# Side-chain recognition in a minibinder for an ABM domain

The target was a bacterial ABM domain-containing protein.

Target sequence: MSNPLNEVAYCVEYFYAKPGFRDQLVQSLLKLVEPTRAEPGCLQYDLLQDQKDENLIILLVKFKNIELMNKHEHQAFVKAFAENEMKKYCEKLIWNDALGISK

Starting minibinder sequence: MEEVEFELPLDGFWDDVLRRADYLRSEYLRARLAGASPAEAGYLTPYVIDFEPDKVILTISGPNIRELVEAHLRILAAQ

Folding the sequences together gives this model.
């Protein structure tokens, strides 16, 4: 039986850019990538664009556990992105915590 | 599937989002540690954040989500 405290935490995030603000949103999200990947708990942090809707930007996120993912979301640089850039360039964020079912 | 919607202030909304997400993830872990399966614990739900000109709309979905959120709000109001 796996220990829930040690379960890998998965998250998929869908950012819908405001019309005309796709490039600004992407630049803002790109600034998160290296600092996040440097966090000891980060296993994956990939920024993707939907193949049909260029205004839909997707983050694939994996952390060693839920506690480390929570800690990431409370980082000052993440809060700065949310307060200073996301609300300016993004019209909607869909944030899905997910359960890993494959190895 | 139930939904609960919150109207949040535009400035400082991220702390409000995180407070709710922290609570729900904590409840998921508590249920799992008590023996619930992931399906039974049931709190891996989408959070939808809509940005309007002067406010943020946070929508949270999940089984029994209204009861859990109402319990959380009662805890916060008692502080």
């Amino acid at each position: 039986m796996s220990n829930p405290l040690n379960e890998v935490a998965y998250c998929v995030e869908y950012f819908y850019a405001k019309p005309g603000f796709r490039d600004q949103l992407v630049q803002s999200l790109l600034k998160l990538v290296e600092p996040t990947r440097a966090e000891p708990g980060c296993l994956q942090y990939d920024l993707l664009q939907d193949q049909k809707d260029e205004n839909l930007i997707i983050l694939l996120v994996k952390f060693k556990n839920i506690e480390l993912m929570n800690k990431h979301e409370h980082q000052a640089f993440v809060k700065a992105f949310a307060e200073n850039e996301m609300k300016k360039y993004c019209e909607k964020l869909i944030w899905n915590d997910a359960l890993g079912i494959s190895k | 599937m139930e939904e609960v919607e919150f109207e949040l202030p535009l400035d400082g909304f991220w702390d409000d989002v995180l407070r709710r997400a922290d609570y729900l993830r904590s409840e998921y872990l508590r249920a799992r540690l008590a023996g619930a399966s992931p399906a039974e614990a049931g709190y891996l739900t989408p959070y939808v954040i809509d940005f309007e000109p002067d406010k943020v709309i946070l929508t949270i979905s999940g089984p029994n989500i209204r009861e859990l959120v109402e319990a959380h709000l009662r805890i916060l109001a008692a502080q």

All structures and binding effects described here came from computation, not from experiment.

## Strand 2 and the loop before helix 1

The first mutant changed Phe51 to Tyr in the binder's strand 2. Phe51 lay against target Met86, Lys87, Cys90 and Glu91 and shared a backbone hydrogen bond with Glu91. Predicted binding was reduced, and the starting design remained the baseline. Tyrosine kept those contacts, although the binder's Trp14 lost a hydrogen bond to the backbone of target Glu73. The added hydroxyl may have been awkward to accommodate, but the contacts gave no clear explanation.

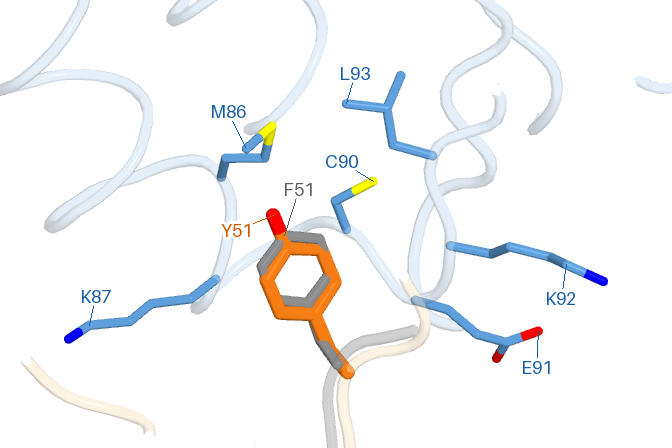
Phe51 to Tyr beside target Met86, Lys87, Cys90 and Glu91, with the old side chain gray, the new one orange and target residues blue. Throughout, dashed lines are the polar contacts of just the one model drawn; the text counts only contacts that most of the models share.

The next mutant combined Gly12 to Ala, Phe13 to His and Val48 to Lys. The backbones of Gly12 and Phe13 hydrogen-bonded to target Glu83, Phe13 rested on Ala82, Glu83, Met86 and Lys87, and Val48 touched target Lys92 and Ile94. Predicted affinity fell sharply, and the set was discarded. His13 only grazed Glu83, Ala12 bonded to Lys87 instead, and Lys48 retained just Lys92, a like-charged neighbor. The binder's Asp11 also lost its salt bridge to Lys87. Lost hydrophobic packing and a disturbed loop were plausible causes, though no single replacement could be blamed.

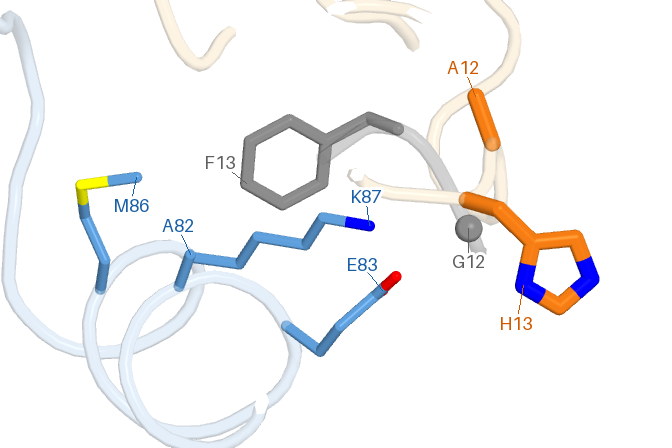
Phe13 to His and Gly12 to Ala, with target Ala82, Glu83, Met86 and Lys87.

## The helices and the strand pairing

Leu76 to Lys altered a position in the binder's helix 2 that had no lasting contact with the target. Predicted binding was unchanged, and leucine stayed. Lysine likewise made no steady contact, which probably explained the indifference.

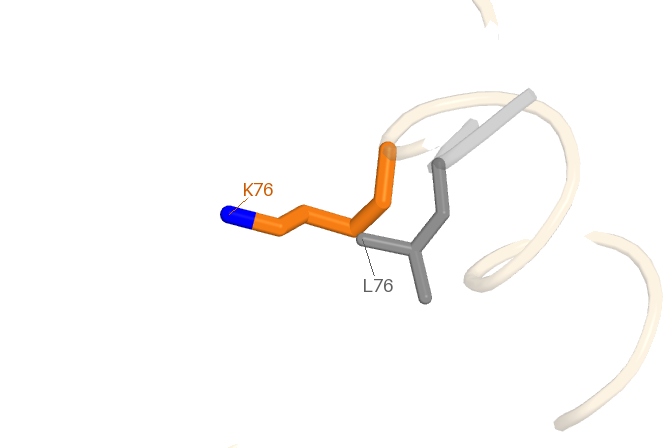
Leu76 to Lys, with no target residue near enough to be drawn.

Trp14 to Phe, Tyr28 to Phe and Thr45 to Ser were tested together. Trp14 lay against target Val78, Lys79, Ala82, Met86 and Trp95, with hydrogen bonds to the Glu73 backbone and, through its own backbone, to Glu83. Tyr28 bonded to target Glu7 and touched Ile66, while Thr45 skimmed Trp95 to Asp97. Predicted affinity held level, so the baseline stood. Phe14 gave up Glu73, Met86 and Trp95, Phe28 traded its partners for Leu99, and Ser45 hydrogen-bonded to Asn96. Gains may have offset losses.

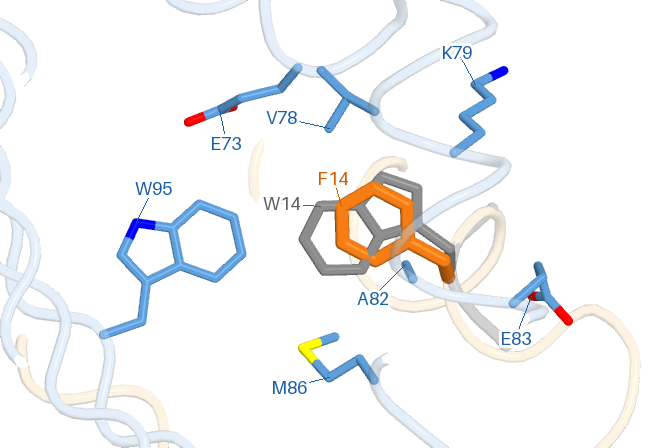
Trp14 to Phe among target Glu73, Val78, Lys79, Ala82, Met86 and Trp95.

Another mutant carried Leu10 to Ile, Pro46 to Gly and Ile49 to Thr. Leu10 touched target Lys87 and bonded to it through the backbone, Pro46 brushed Ile94 to Asn96, and Ile49 both contacted target Leu93 and paired with its backbone. Predicted binding was essentially unchanged, and none was retained. Ile10 behaved like leucine, Gly46 stayed peripheral, and Thr49 kept the pairing without the side-chain packing. The binder's Thr45 gained a backbone bond to target Asp97. Main-chain hydrogen bonds, available to most residue types, may have made this strand forgiving.

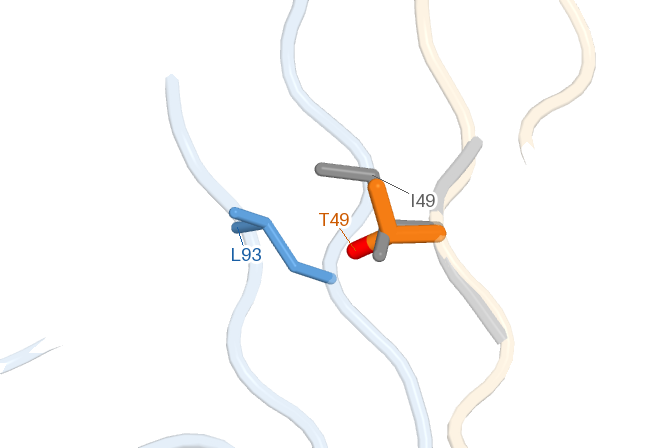
Ile49 to Thr next to target Leu93.

Trp14 to Tyr, made alone, revisited the ring spanning target Glu73, Val78, Lys79, Ala82, Met86 and Trp95. Predicted affinity neither rose nor fell, and tryptophan remained. Tyrosine lost Met86 and Trp95 but preserved the bond to Glu73 and leaned on Glu83. Since phenylalanine had also been tolerated in combination, a smaller aromatic ring seemed sufficient.

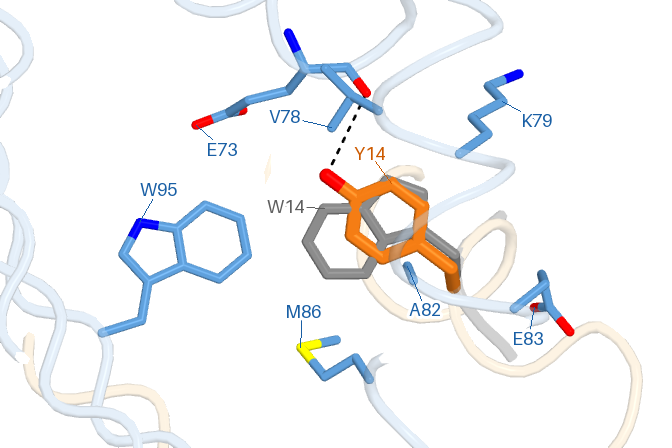
Trp14 to Tyr with target Glu73, Val78, Lys79, Ala82 and Glu83.

Leu29 to Ala and Thr45 to Ile were then combined with Phe51 to Tyr. Leu29 covered target Pro4, Leu5 and Ile66, Thr45 lightly touched Trp95 to Asp97, and Phe51 occupied its site by Met86, Lys87, Cys90 and Glu91. This mutant had reduced predicted binding and was dropped. Ala29 reached only Leu5, and Ile45 remained marginal. Tyr51 hydrogen-bonded to the Ala82 backbone but no longer packed against Cys90 or Glu91. Tyrosine had been unfavorable by itself, so any further cost of shortening Leu29 was uncertain.

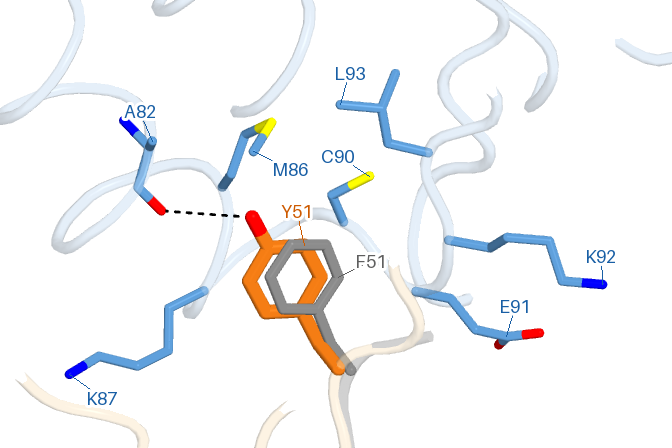
Phe51 to Tyr with target Ala82, Met86, Lys87, Cys90 and Glu91.

## Helix 1 and its charged surroundings

Ala21 to Arg lengthened a side chain in the binder's helix 1 that had touched only target Trp95. Predicted binding was improved, and this mutant became the baseline. Arg21 lay along Trp95 and Glu73 and formed salt bridges with Glu73 and Asp97, while the binder's Arg25 relinquished its bridge to Asp97. Arginine probably suited the site because its long chain could cover the aromatic ring while placing a positive charge between the carboxylates.

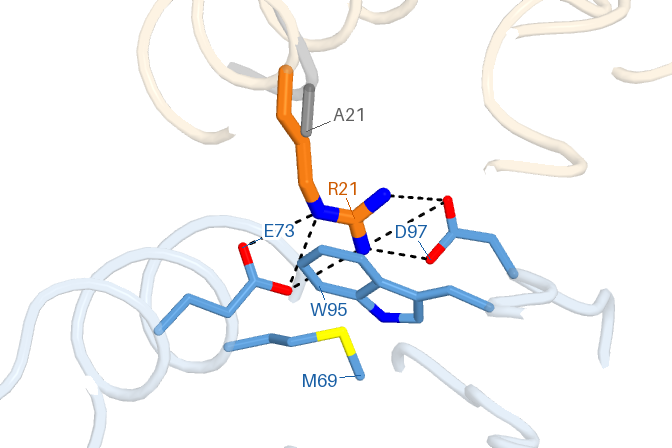
Ala21 to Arg among target Met69, Glu73, Trp95 and Asp97.

With Arg21 in place, Trp14 to Tyr was repeated. The tryptophan now leaned on target Glu83 as well as its earlier partners, including Met86 and Trp95. Predicted binding was again unchanged, and Trp14 was kept. Tyrosine preserved the hydrogen bonds and all the packing except that with Met86, apparently enough to serve equally well.

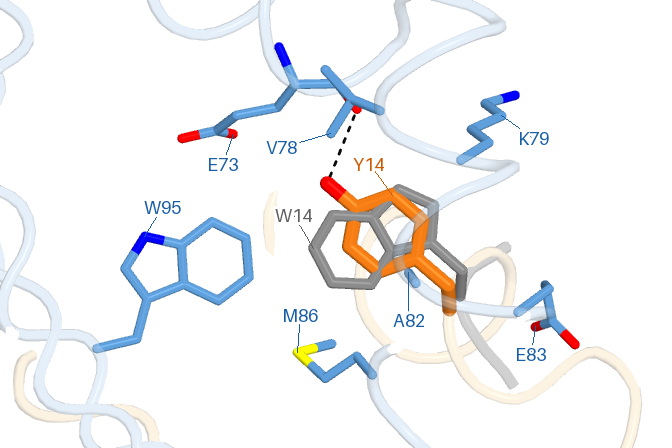
Trp14 to Tyr beside target Glu73, Val78, Lys79, Met86 and Trp95.

Asp15 to Glu extended the binder's salt-bridge partner for target Lys79. Predicted affinity stayed about the same, leaving the baseline intact. Glutamate maintained the bridge, although the neighboring Trp14 lost contact with target Glu73 and Val78. Either acid seemed able to reach the flexible lysine.

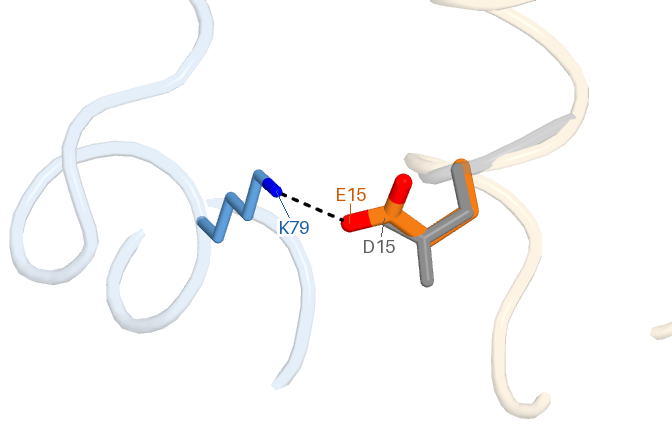
Asp15 to Glu opposite target Lys79.

The following mutant joined Asp11 to Tyr, Arg25 to Leu and Tyr47 to Arg. Asp11 bridged to target Lys87 while sitting near the like-charged Glu83. Arg25 touched target Ile66 and Asn70 and bridged to Glu73, and Tyr47 lay on Trp95 and paired with its backbone. Predicted binding was greatly reduced, and the mutant was rejected. No reliable bound arrangement emerged, so new contacts could not be assigned. Removing charge pairs and aromatic packing at once may have been too disruptive.

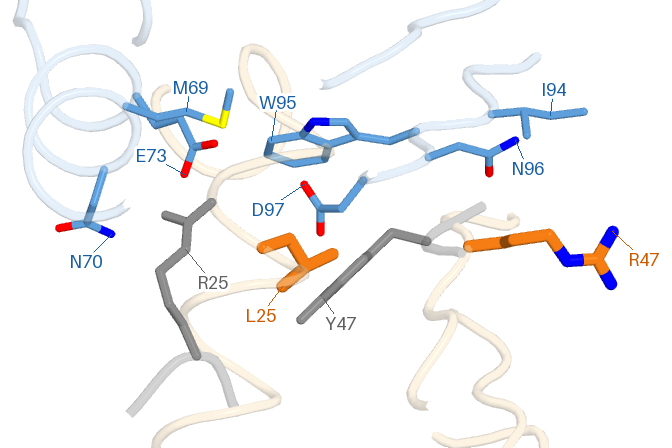
Arg25 to Leu and Tyr47 to Arg, overlaid on the baseline's pose, with target Asn70, Glu73, Trp95 and Asp97.

Leu18 to Ala, Asp22 to Gln and Asp50 to Ser came next. Leu18 rested on target Glu73 and His74, Asp22 hydrogen-bonded to Asn70 and His74, and Asp50 formed a salt bridge with target Lys92. Predicted affinity fell, and the baseline was retained. Ala18 touched only His74, Gln22 kept the His74 bond but merely rested on Asn70, and Ser50 scarcely reached Lys92. Thinner packing and weaker polar pairing could each have contributed.

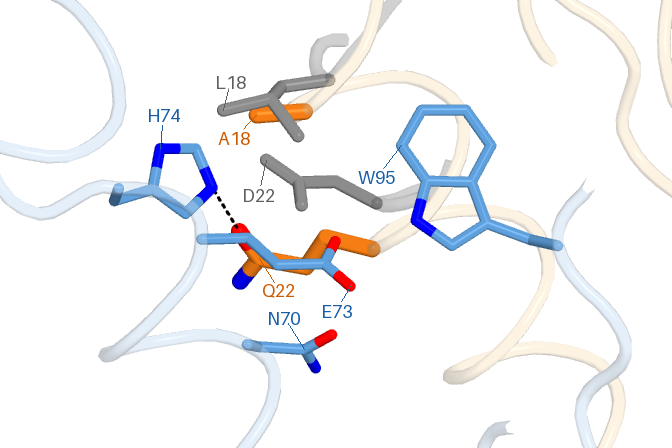
Leu18 to Ala and Asp22 to Gln, with target Asn70, Glu73 and His74.

Asp11 to Glu lengthened the binder's loop acid, which bridged to target Lys87 close to Glu83. There was no appreciable change in predicted binding, and aspartate stayed. Glu11 reproduced both the attraction and the like-charge approach, presumably leaving their balance unaltered.

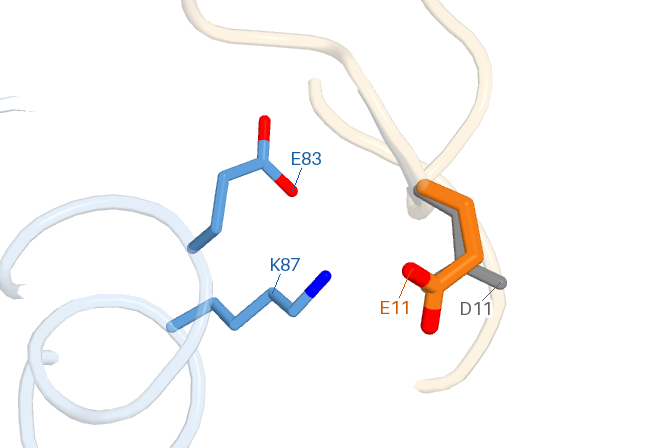
Asp11 to Glu near target Glu83 and Lys87.

Asp15 to Glu was then paired with Arg25 to His and Pro46 to Gln. Asp15 bridged to target Lys79, Arg25 contacted Ile66, Asn70 and Glu73, and Pro46 only brushed Trp95 and Asn96. Predicted affinity rose, and all three replacements entered the baseline. His25 kept Ile66 and hydrogen-bonded to Asn70 and Asp97, Gln46 lay on Ile94 and bonded to Asn96, and Glu15 had no steady partner. Glu15 had been neutral alone, so the gain probably came from the other positions, whose effects were not separated. Histidine may have sat more comfortably beside Arg21 than another arginine, and glutamine offered the hydrogen-bonding groups that proline lacked.

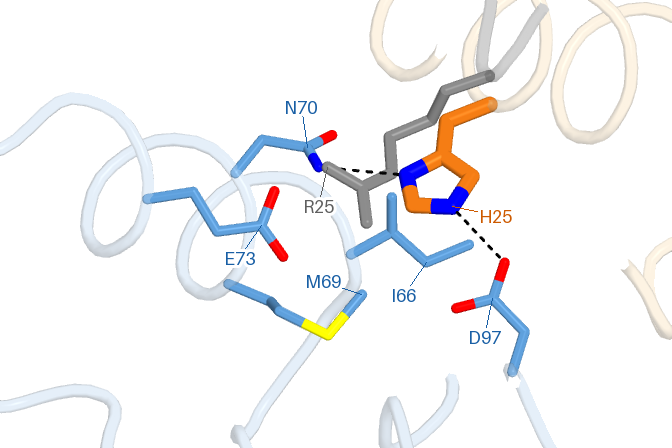
Arg25 to His among target Ile66, Asn70, Glu73 and Asp97.

## The flanks of the interface and the paired strand

On this baseline, Asp11 to Glu was tried again, with the aspartate still bridging to target Lys87 near Glu83. Predicted binding was unchanged, and the replacement was not adopted. Glutamate had the same neighbors, again suggesting that chain length mattered little here.

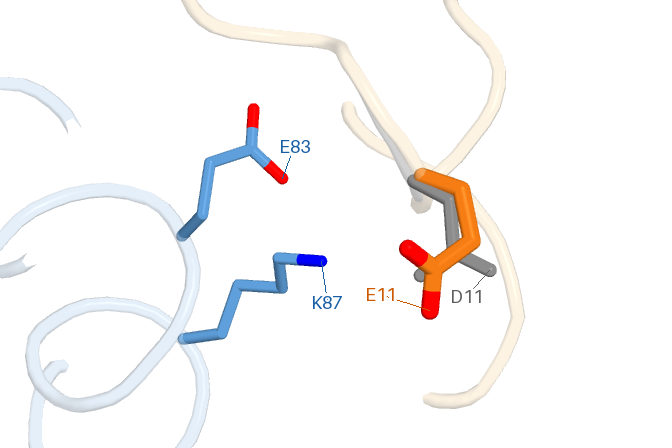
Asp11 to Glu with target Glu83 and Lys87.

Leu33 to Val shortened a side chain of the binder's helix 1 that covered target Pro4 and Leu5. The mutant matched the baseline in predicted affinity, and leucine remained. Val33 touched only Leu5, and the binder's Leu29 also lost Pro4, implying that packing against this proline contributed little.

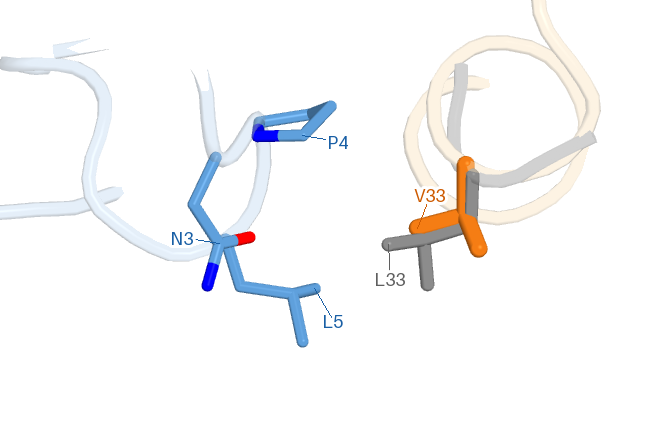
Leu33 to Val beside target Asn3, Pro4 and Leu5.

Tyr43 to Ala removed a ring in a binder loop that rested on target Ile66, Asp97 and Ala98. Predicted binding was about the same, and Tyr43 was retained. Alanine made no lasting contact, so the ring's packing was apparently dispensable.

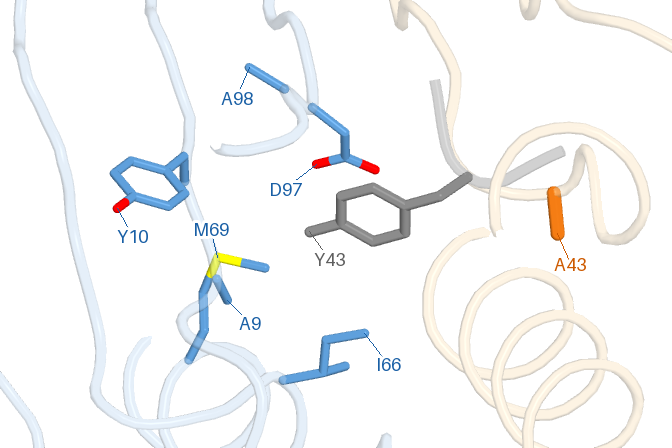
Tyr43 to Ala near target Ile66, Asp97 and Ala98.

A further mutant comprised Leu33 to Met, Ile49 to Asn and Asp50 to Phe. Leu33 touched target Pro4 and Leu5, Ile49 contacted and paired with Leu93, and Asp50 bridged to Lys92. Predicted affinity fell, so the set was put aside. Met33 kept its partners. Asn49 preserved the backbone pairing but exchanged Leu93 packing for a hydrogen bond to Trp95, and Phe50 touched Lys92 without a salt bridge. Similar losses had been tolerated in the Thr49 mutant, so they could not fully explain the decline. Asparagine's weak preference for strands may have contributed.

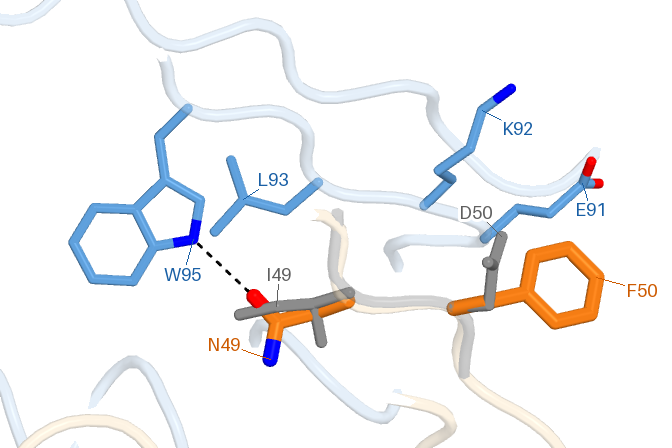
Ile49 to Asn and Asp50 to Phe, with target Glu91, Lys92, Leu93 and Trp95.

Gln46 to Arg replaced the binder residue that lay on target Ile94 and hydrogen-bonded to Asn96. Predicted binding was unchanged, and glutamine stayed. Arg46 rested against both residues without the hydrogen bond, while the binder's Glu15 bridged to target Lys79. A long side chain may have mattered more than that particular bond.

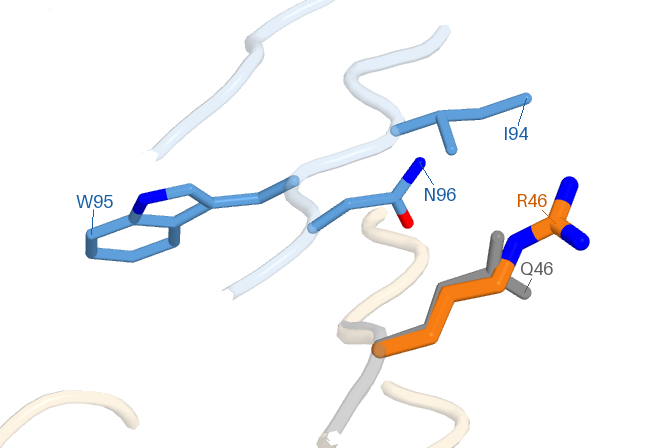
Gln46 to Arg over target Ile94, Trp95 and Asn96.

## The complete interface

The best design carried Asp15 to Glu, Ala21 to Arg, Arg25 to His and Pro46 to Gln. Its predicted binding was greatly improved over the start, and its interface was modelled with confidence.

Final minibinder sequence: MEEVEFELPLDGFWEDVLRRRDYLHSEYLRARLAGASPAEAGYLTQYVIDFEPDKVILTISGPNIRELVEAHLRILAAQ

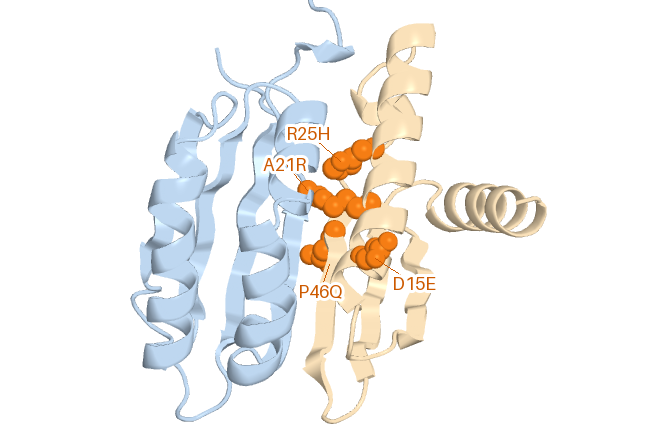
The final complex, with the target pale blue, the binder pale orange and side chains differing from the start shown as orange spheres.

The predictions favored a binder that laid helix 1 across the target and paired strand 2 with the backbone of target Glu91 to Asp97. The clearest side-chain preference was for arginine at binder position 21, covering target Trp95 and bridging Glu73 and Asp97. Histidine at 25 and a long polar residue at 46 were favored as a combination. Near target Ala82 and Met86, the favored arrangement kept Phe13 after Gly12, an aromatic ring at 14, and phenylalanine rather than tyrosine at 51.

Binder positions 11 and 15 accepted either acid, while 33, 43 and 76 tolerated the replacements tried. The predictions disfavored combinations that stripped packing from Phe13, Leu18, Leu29 or Tyr47, or removed the charges of Asp11 and Asp50 opposite target Lys87 and Lys92, although none of those losses was tested alone.